The target is subunit IIB of a PTS sugar transporter from Collinsella aerofaciens, possibly a single domain of the full protein. The binder, a 116-residue nanobody, meets it at a site made of helical surface and adjoining loops.

Target sequence: MAKKKVLFVCATGVATSTVVEEKVIEYCKERGIDADFDQRNVASIAQIGEDFDLIVSTCQVTSQVSTPIVNGLPILTGFGDAAVYAKIAEILTA

Starting nanobody: EVQLQASGGGLVQAGGSLRLSCAASRSISDMLEMGWYRQAPGKQRELVASILRSGVTLYPDSVKGRFAISRDNAENTVYLQMNSLKPEDTAVYYCNTFDPFENEFWGQGTQVTVSS

Predicted structure:
Amino acid sequence: MAKKKVLFVCATGVATSTVVEEKVIEYCKERGIDADFDQRNVASIAQIGEDFDLIVSTCQVTSQVSTPIVNGLPILTGFGDAAVYAKIAEILTA
Amino acid sequence: EVQLQASGGGLVQAGGSLRLSCAASRSISDMLEMGWYRQAPGKQRELVASILRSGVTLYPDSVKGRFAISRDNAENTVYLQMNSLKPEDTAVYYCNTFDPFENEFWGQGTQVTVSS
């Protein structure tokens, strides 16, 4: 299977998307999910979002893309994160 | 509250097989994720298999191709089929679950010992 590509985004700074990315990378490693990860400002979605299999965002995304977008805030806060991880895993292993 | 009862451990020669069972005290069809972990003496607990509510199964590279997780929703039971066992698979094996409200529950361990 071709390796899936994940884009992490946030509004202006990258600090919150970095924390979310680190946690998702660890989750994937523990479960044998092989994926490529990248991090950009949310504004980049219009230009490059279609090149990815999944977008994980900690902010509102207004760009029009066909790529699935998952809310990463539960991973950052730790409330409701098990459901978000499960959704990520389903997309990355489809 | 969910109670989990793990069983099926034992002594087996390298290259052998074992099947672990994890019986739940209630329906498991709604669980977000159910998993098997193991812990050898002096080591951290590690995931060896998980199954998502959707039926997707996930394995770390160390056991991929040798272990298979499955579930029987009618029997409220999750299984771990372990094949081609190696001495390094020797550990106490635990099952866990995340319920629909993200509460985590663990079973007691079952010992698996693989002799060379």

Numbering runs sequentially along each chain, with no antibody scheme. Structures and outcomes alike are computed, so each swap's effect is inferred from a predicted complex rather than measured.

At the start, the nanobody's Glu33, Leu47, Leu58 and Tyr59 gather around target Arg31. Its Leu52 and Ser54 face target Ala86 and Glu90, while its Leu32, Phe98 and Glu102 cover the target stretch from Gly80 to Ala83. Every swap is made in the nanobody, and each trial is compared with the baseline, the best design so far.

Trial 1. What happens with p.Val56Tyr and p.Leu58Phe, both in CDR2?

Result: Computed binding goes down sharply, and no reliable pose emerges. In the baseline, Val56 grazes target Thr93 and Leu58 rests against target Arg31 and Ile33. Two aromatic rings may be more than this space can hold.

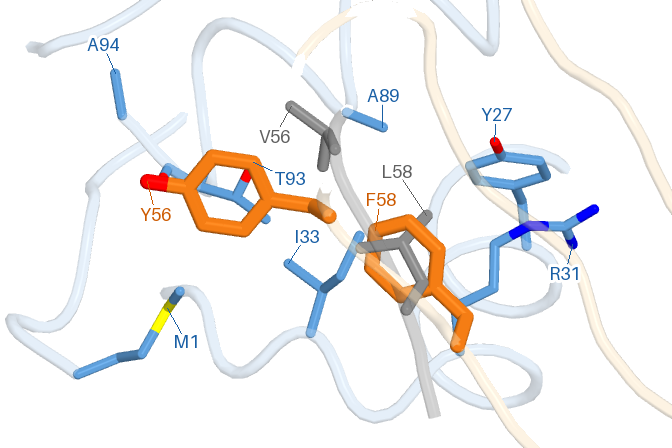
The swaps p.Leu58Phe and p.Val56Tyr near target Arg31, Ile33 and Thr93, with old side chains gray, new ones orange and target residues blue. Throughout, dashed lines are the polar contacts of just the one model drawn; some don't hold up in repeat predictions, and the text doesn't count them.

Trial 2. How do p.Ser54Tyr and p.Leu58Asp in CDR2 fare with p.Glu102Asn in CDR3?

Result: The variant comes out far behind in the prediction, without a dependable pose. Baseline Ser54 hydrogen-bonds to target Glu90, and Glu102 to the target backbone at Asp81, Ala82 and Ala83. Both partners change, while aspartate replaces Leu58's nonpolar surface with charge, so the blame cannot be divided.

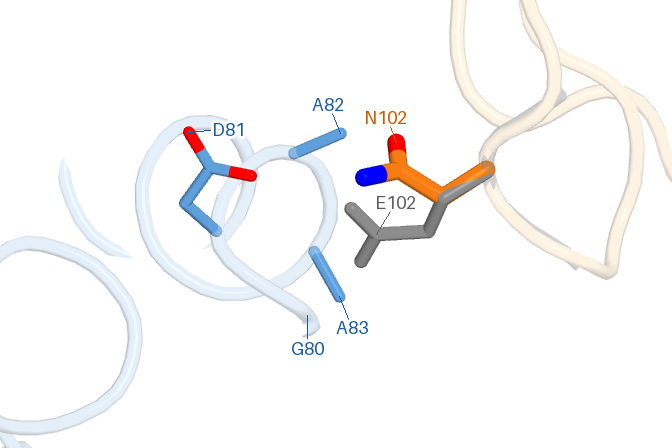
The swap p.Glu102Asn, overlaid on the baseline pose beside target Gly80 to Ala83.

Trial 3. What follows from p.Leu52Arg and p.Glu102Phe?

Result: The pair is expected to reduce affinity greatly, and the model cannot place the binder with confidence. Leu52 normally lies against target Ala86, whose methyl group offers little to a charged arginine. Phenylalanine's ring also cannot accept the hydrogen bonds that Glu102 takes from the target backbone.

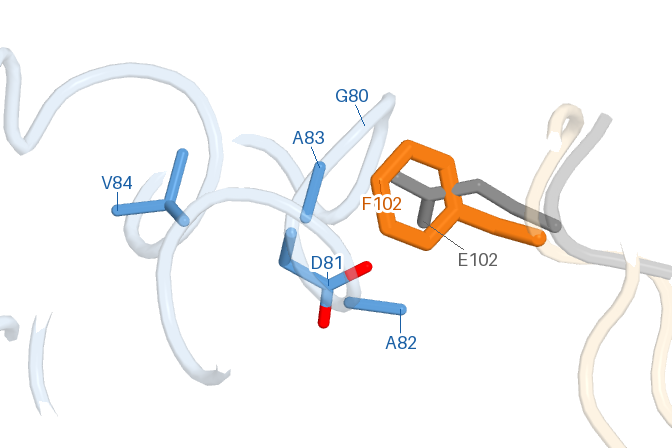
The swap p.Glu102Phe, superimposed on the baseline pose near target Gly80 to Val84.

Trial 4. What is the effect of p.Leu32Gln in CDR1 with p.Glu102Leu?

Result: This is expected to be a weaker binder, though it keeps a pose. Position 32 shifts from target Ala82 and Ala83 to Ala83 and Ala86. Leu102 touches target Gly80 and Ala83 but makes none of glutamate's hydrogen bonds. That loss, or placing a polar glutamine against alanines, could explain the decline.

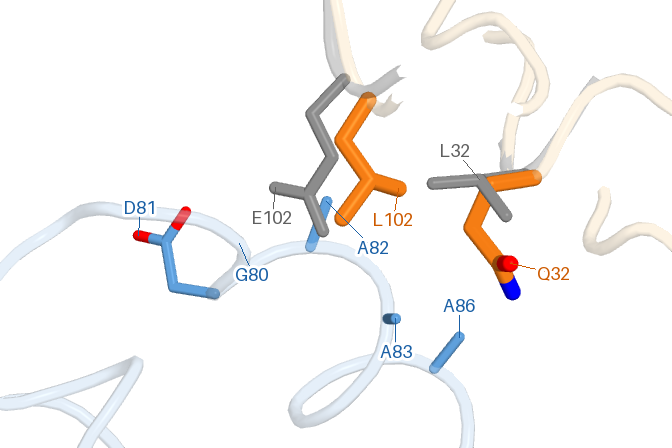
The swaps p.Glu102Leu and p.Leu32Gln beside target Gly80 to Ala83 and Ala86.

Trial 5. How does CDR2 respond to p.Ser50Leu and p.Leu52Val?

Result: The combination is computed to be strongly unfavorable, leaving the pose uncertain. Baseline Ser50 only brushes target Arg31, so leucine may crowd that spot, while the shorter valine may fall short of Leu52's contact with target Ala86.

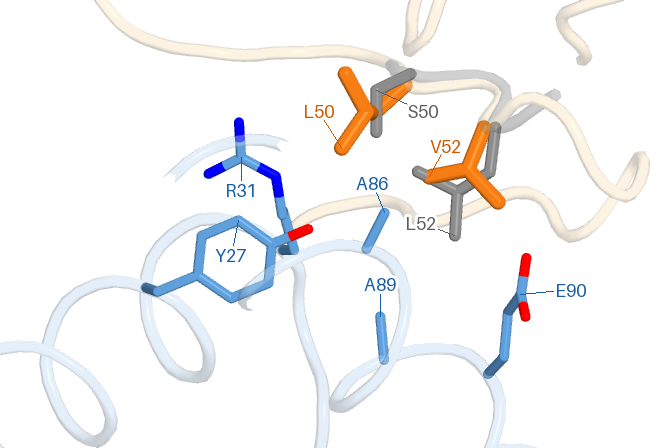
The swaps p.Leu52Val and p.Ser50Leu, laid onto the baseline pose near target Arg31, Ala86 and Glu90.

Trial 6. What if p.Leu52Arg is paired with p.Phe98Val in CDR3?

Result: Computed binding falls steeply, with no trustworthy pose. Baseline Leu52 and Phe98 cover target Ala86 and Ala82, respectively. Making one charged and the other smaller probably strips nonpolar cover from this helix.

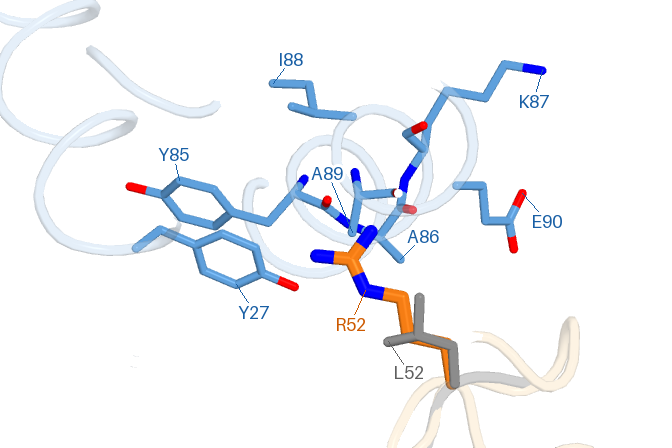
The swap p.Leu52Arg, overlaid on the baseline pose near target Tyr27, Ala86, Ala89 and Glu90.

Trial 7. What do p.Leu52Ile, p.Ser54Thr and p.Leu58Ile do together?

Result: They come out far behind in the prediction, and no convincing complex forms. The original residues meet target Ala86, Glu90 and the Arg31/Ile33 pair, in that order. Each swap preserves chemical character but adds a branch next to the backbone, which suggests that shape matters in CDR2.

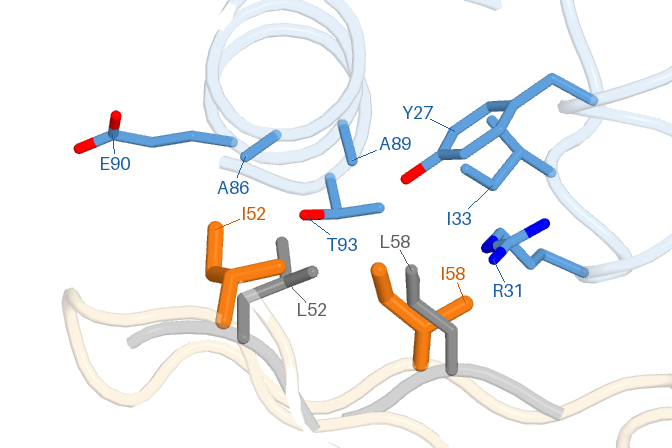
The swaps p.Leu58Ile and p.Leu52Ile near target Arg31, Ile33 and Ala86.

Trial 8. Where do p.Leu32Met, p.Val56Pro and p.Leu58Pro lead?

Result: The variant is expected to be a much weaker binder, and its placement is unresolved. Methionine keeps the nonpolar character that Leu32 presents to target Ala82 and Ala83. Proline restricts the backbone and removes its amide hydrogen, so two of them could distort the segment facing target Arg31, Ile33 and Thr93.

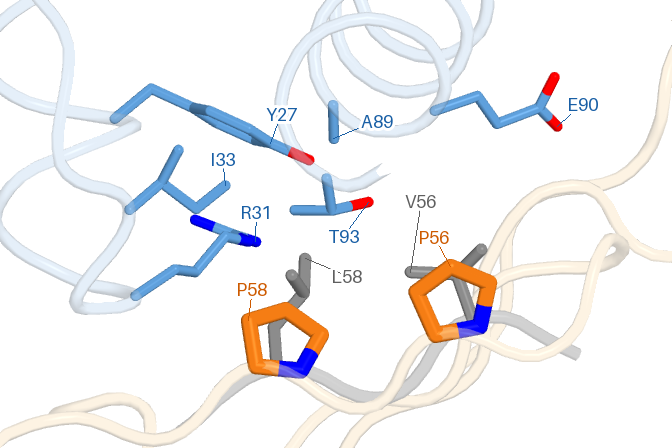
The swaps p.Leu58Pro and p.Val56Pro near target Arg31, Ile33 and Thr93.

Trial 9. What comes of p.Ser54Leu with p.Phe98Arg?

Result: A large drop in affinity is predicted, with no reliable pose. Leucine lacks the hydroxyl that Ser54 offers target Glu90, and arginine puts a charge where Phe98 lies on target Ala82. Either mismatch could be responsible.

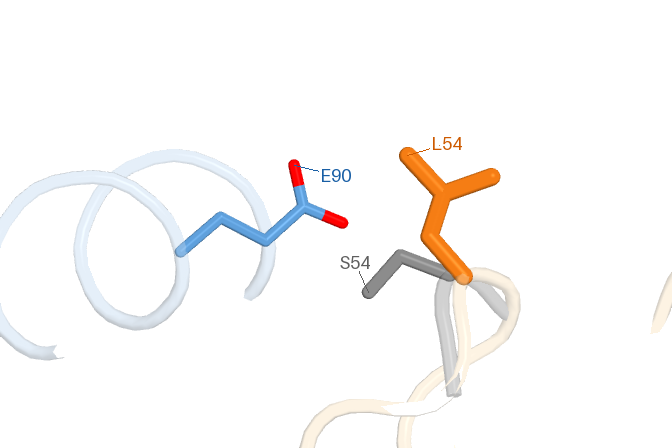
The swap p.Ser54Leu beside target Glu90.

Trial 10. How do p.Glu33Leu in CDR1 and p.Glu102Asp perform?

Result: Computed binding goes down heavily, and the pose becomes uncertain. Leucine cannot keep Glu33's salt bridge to target Arg31. Aspartate shortens the reach of position 102 while retaining its negative charge, which in the baseline sits close to the like-charged target Asp81.

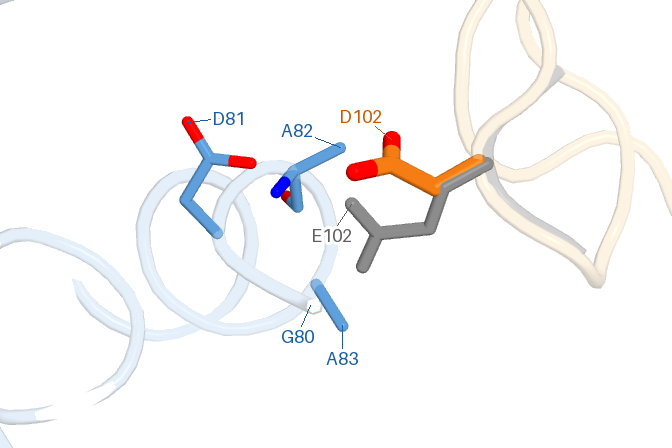
The swap p.Glu102Asp, superimposed on the baseline pose beside target Gly80 to Ala83.

Trial 11. What happens when p.Leu32Gln accompanies p.Leu58Thr?

Result: The pair is computed to be highly unfavorable and yields no dependable pose. Both swaps make a packing leucine polar. Gln32 is compatible with a pose in trial 4, so suspicion leans toward threonine, which may cover target Arg31 and Ile33 poorly.

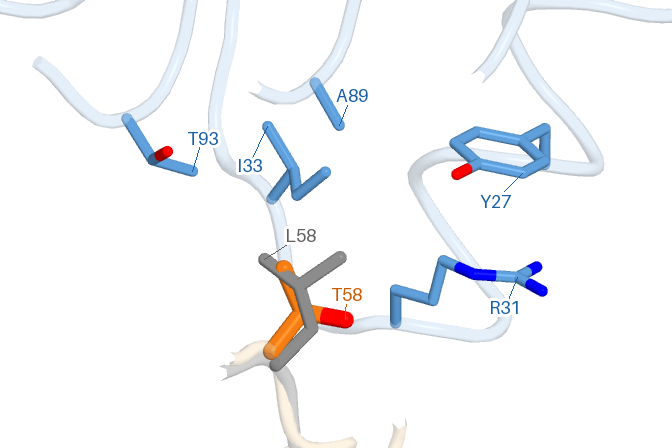
The swap p.Leu58Thr near target Tyr27, Arg31 and Ile33.

Trial 12. What is the outcome of p.Ser54Tyr, p.Leu58Tyr and p.Tyr59Lys?

Result: This design trails far behind in the prediction, with no clear placement. Baseline Tyr59 bonds backbone to backbone with target Arg31, which lysine could in principle also do. The new rings, replacing Ser54 at target Glu90 and Leu58 at target Arg31 and Ile33, are plausible sources of misfit.

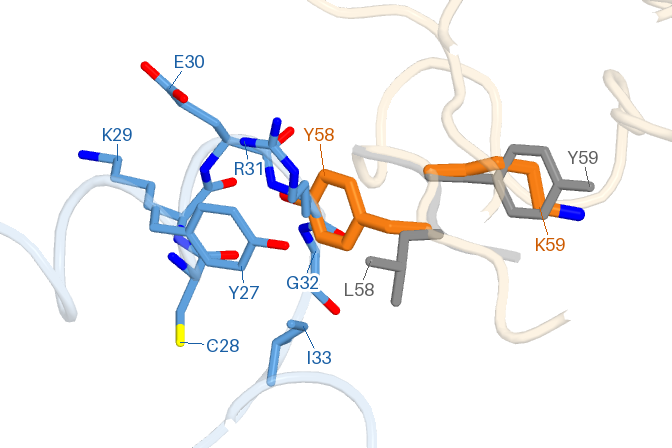
The swaps p.Leu58Tyr and p.Tyr59Lys, laid onto the baseline pose near target Tyr27 to Ile33.

Trial 13. How do p.Leu58Lys, p.Tyr59Thr and p.Phe98Tyr fare?

Result: They are expected to reduce affinity severely, and the model settles on no pose. Lysine brings positive charge toward target Arg31, right beside the backbone bond made by position 59. Tyrosine adds a hydroxyl to the ring covering target Ala82. Any of the swaps may contribute.

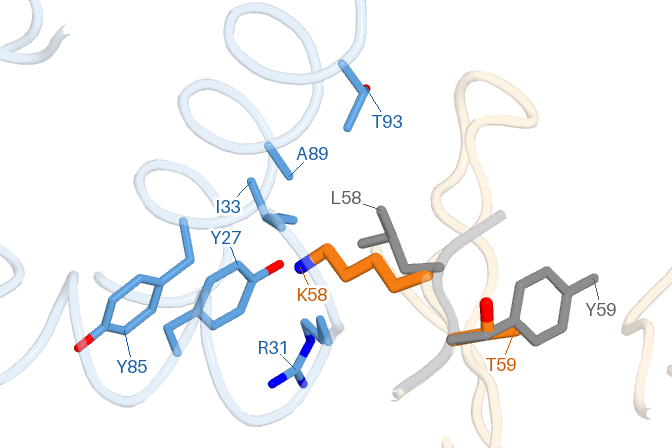
The swaps p.Leu58Lys and p.Tyr59Thr, overlaid on the baseline pose near target Tyr27, Arg31 and Ile33.

Trial 14. What follows from p.Leu32Tyr and p.Glu102Ser?

Result: Computed binding goes up, and this design becomes the baseline. Tyr32 keeps the contacts with target Ala82 and Ala83 and extends to Ala86. Ser102 touches target Gly80 and hydrogen-bonds to the backbone of Asp81 and Ala82, without glutamate's like charge.

Elsewhere, the binder's Glu33 gains packing and a hydrogen bond with target Tyr27, while its Lys64 loses a bond to the backbone of target Gly32. Wider coverage and relief of repulsion may both help, although Asn102, also neutral and polar, does not rescue trial 2.

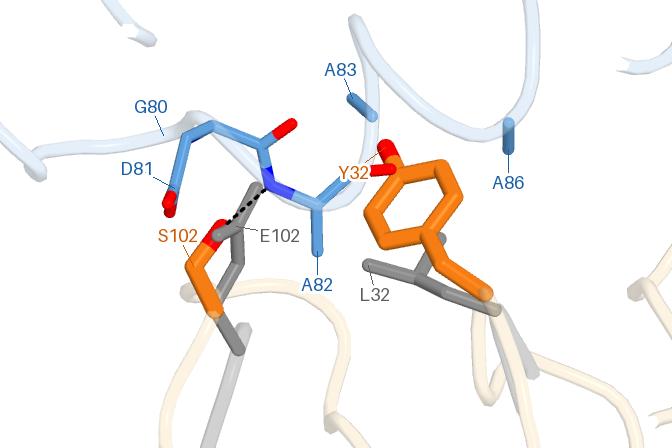
The swaps p.Glu102Ser and p.Leu32Tyr beside target Gly80 to Ala83 and Ala86.

Trial 15. What do p.Tyr32Leu and p.Met34Thr in CDR1 do alongside p.Arg53Ala in CDR2?

Result: The variant comes out ahead in the prediction, and all three swaps carry forward. The restored Leu32 touches the same alanines as tyrosine, so the ring appears dispensable. Position 34 has no steady target contact before or after. Arg53 has none either, but Ala53 hydrogen-bonds through its backbone to target Glu90.

The binder's Ser54 trades packing on Glu90 for a backbone bond to it, Leu52 also reaches Glu90, and Val56 settles onto target Thr93. Meanwhile, Glu33 loses its packing on target Tyr27, and Ser102 now bonds to the target backbone at Gly80 and Ala83. A better-seated CDR2 may explain the gain, but no swap is isolated.

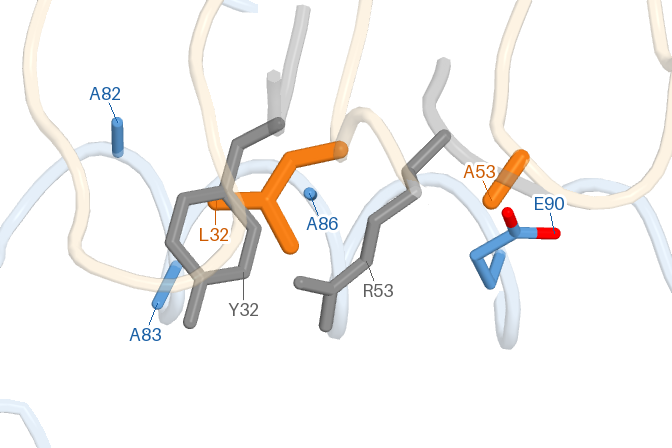
The swaps p.Tyr32Leu and p.Arg53Ala near target Ala82, Ala83, Ala86 and Glu90.

Trial 16. What is the effect of p.Leu32Val, p.Glu33Thr and p.Ser54His?

Result: This is expected to be a far weaker binder, lacking a trustworthy pose. Threonine cannot supply Glu33's salt bridge to target Arg31 and may not reach Tyr27. Valine offers the target alanines less surface, and histidine may crowd Ser54's bonds to target Glu90.

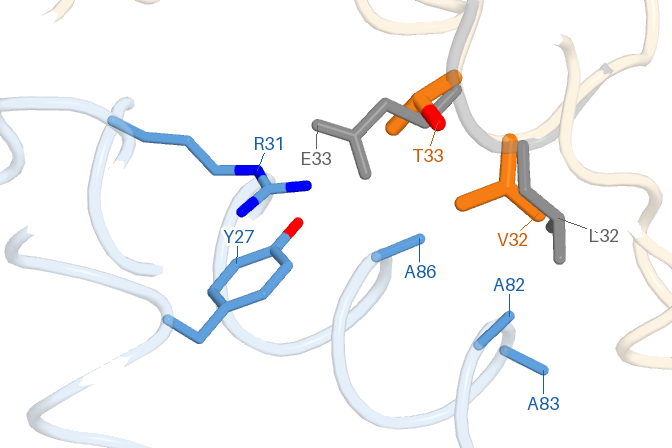
The swaps p.Leu32Val and p.Glu33Thr, superimposed on the baseline pose near target Tyr27, Arg31, Ala82, Ala83 and Ala86.

Trial 17. How do p.Ile28Val, p.Ala53Gly and p.Phe101Asp, one in each CDR, perform?

Result: Computed binding goes down. Ala53's backbone bond to target Glu90 fades to a glancing contact, perhaps because glycine loosens the loop. Positions 28 and 101 make no steady target contact in either design, so contacts cannot explain any part they play.

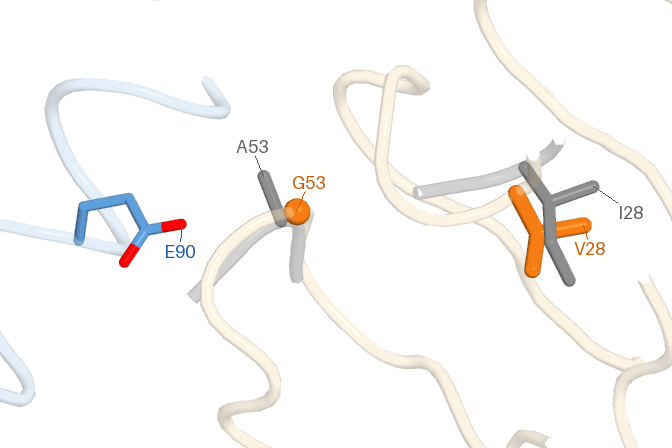
The swaps p.Ala53Gly and p.Ile28Val, shown with target Glu90.

Trial 18. What comes of p.Glu33Phe, p.Leu58Ile and p.Ser102Phe?

Result: The set is computed to be strongly unfavorable, with no reliable pose. The rings cannot reproduce Glu33's polar bonds to target Tyr27 and Arg31, or Ser102's to the target backbone. Isoleucine also reshapes the surface presented to target Arg31 and Ile33.

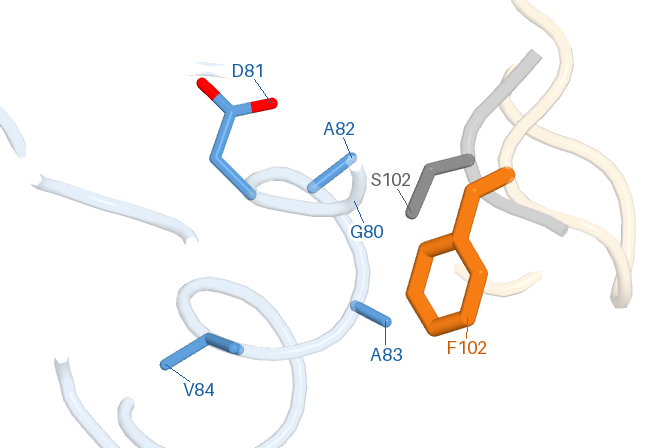
The swap p.Ser102Phe, laid onto the baseline pose near target Gly80 to Val84.

The best design overall comes from trial 15. It differs from the start by p.Met34Thr, p.Arg53Ala and p.Glu102Ser, and comes out far ahead of it in the prediction, with a confidently modelled interface.

Final nanobody: EVQLQASGGGLVQAGGSLRLSCAASRSISDMLETGWYRQAPGKQRELVASILASGVTLYPDSVKGRFAISRDNAENTVYLQMNSLKPEDTAVYYCNTFDPFSNEFWGQGTQVTVSS

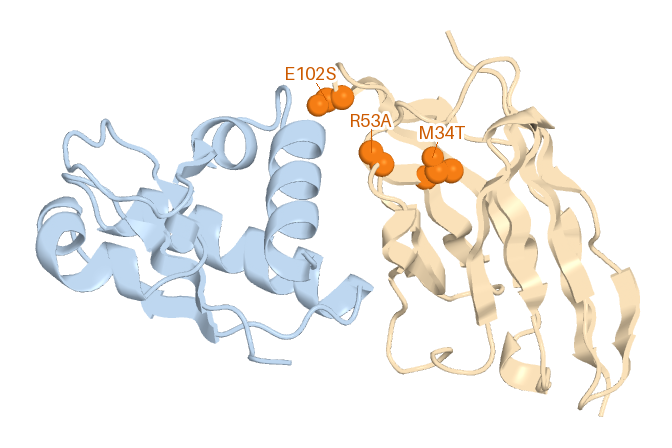
The whole final complex, with the target pale blue, the binder pale orange and side chains that differ from the start as orange spheres.

So what does this target want? Because swaps always come in groups, the preferences are inferences. Around target Arg31, the predictions favor glutamate at binder position 33, forming a salt bridge and also bonding to target Tyr27. Leu47 and Leu58 supply packing there, and Tyr59 a backbone bond.

At target Glu90, they favor a compact Ala53 and Ser54 with their backbone available for hydrogen bonding, flanked by Leu52 on target Ala89 and Glu90 and by Val56 on target Thr93. Over target Ala82, Ala83 and Ala86, they favor nonpolar cover from Leu32 and Phe98. At position 102, they favor a small, neutral serine that bonds to the target backbone without bringing negative charge near Asp81.

The predictions argue against losing the charge at 33, enlarging Ser54, putting nonpolar bulk at 102, or placing proline or glycine at the CDR2 positions tried. Every variant that replaces Leu52, Leu58 or Phe98 falls far behind in the prediction, even with a close chemical relative, so these side chains appear to need the right shape as well as nonpolar character.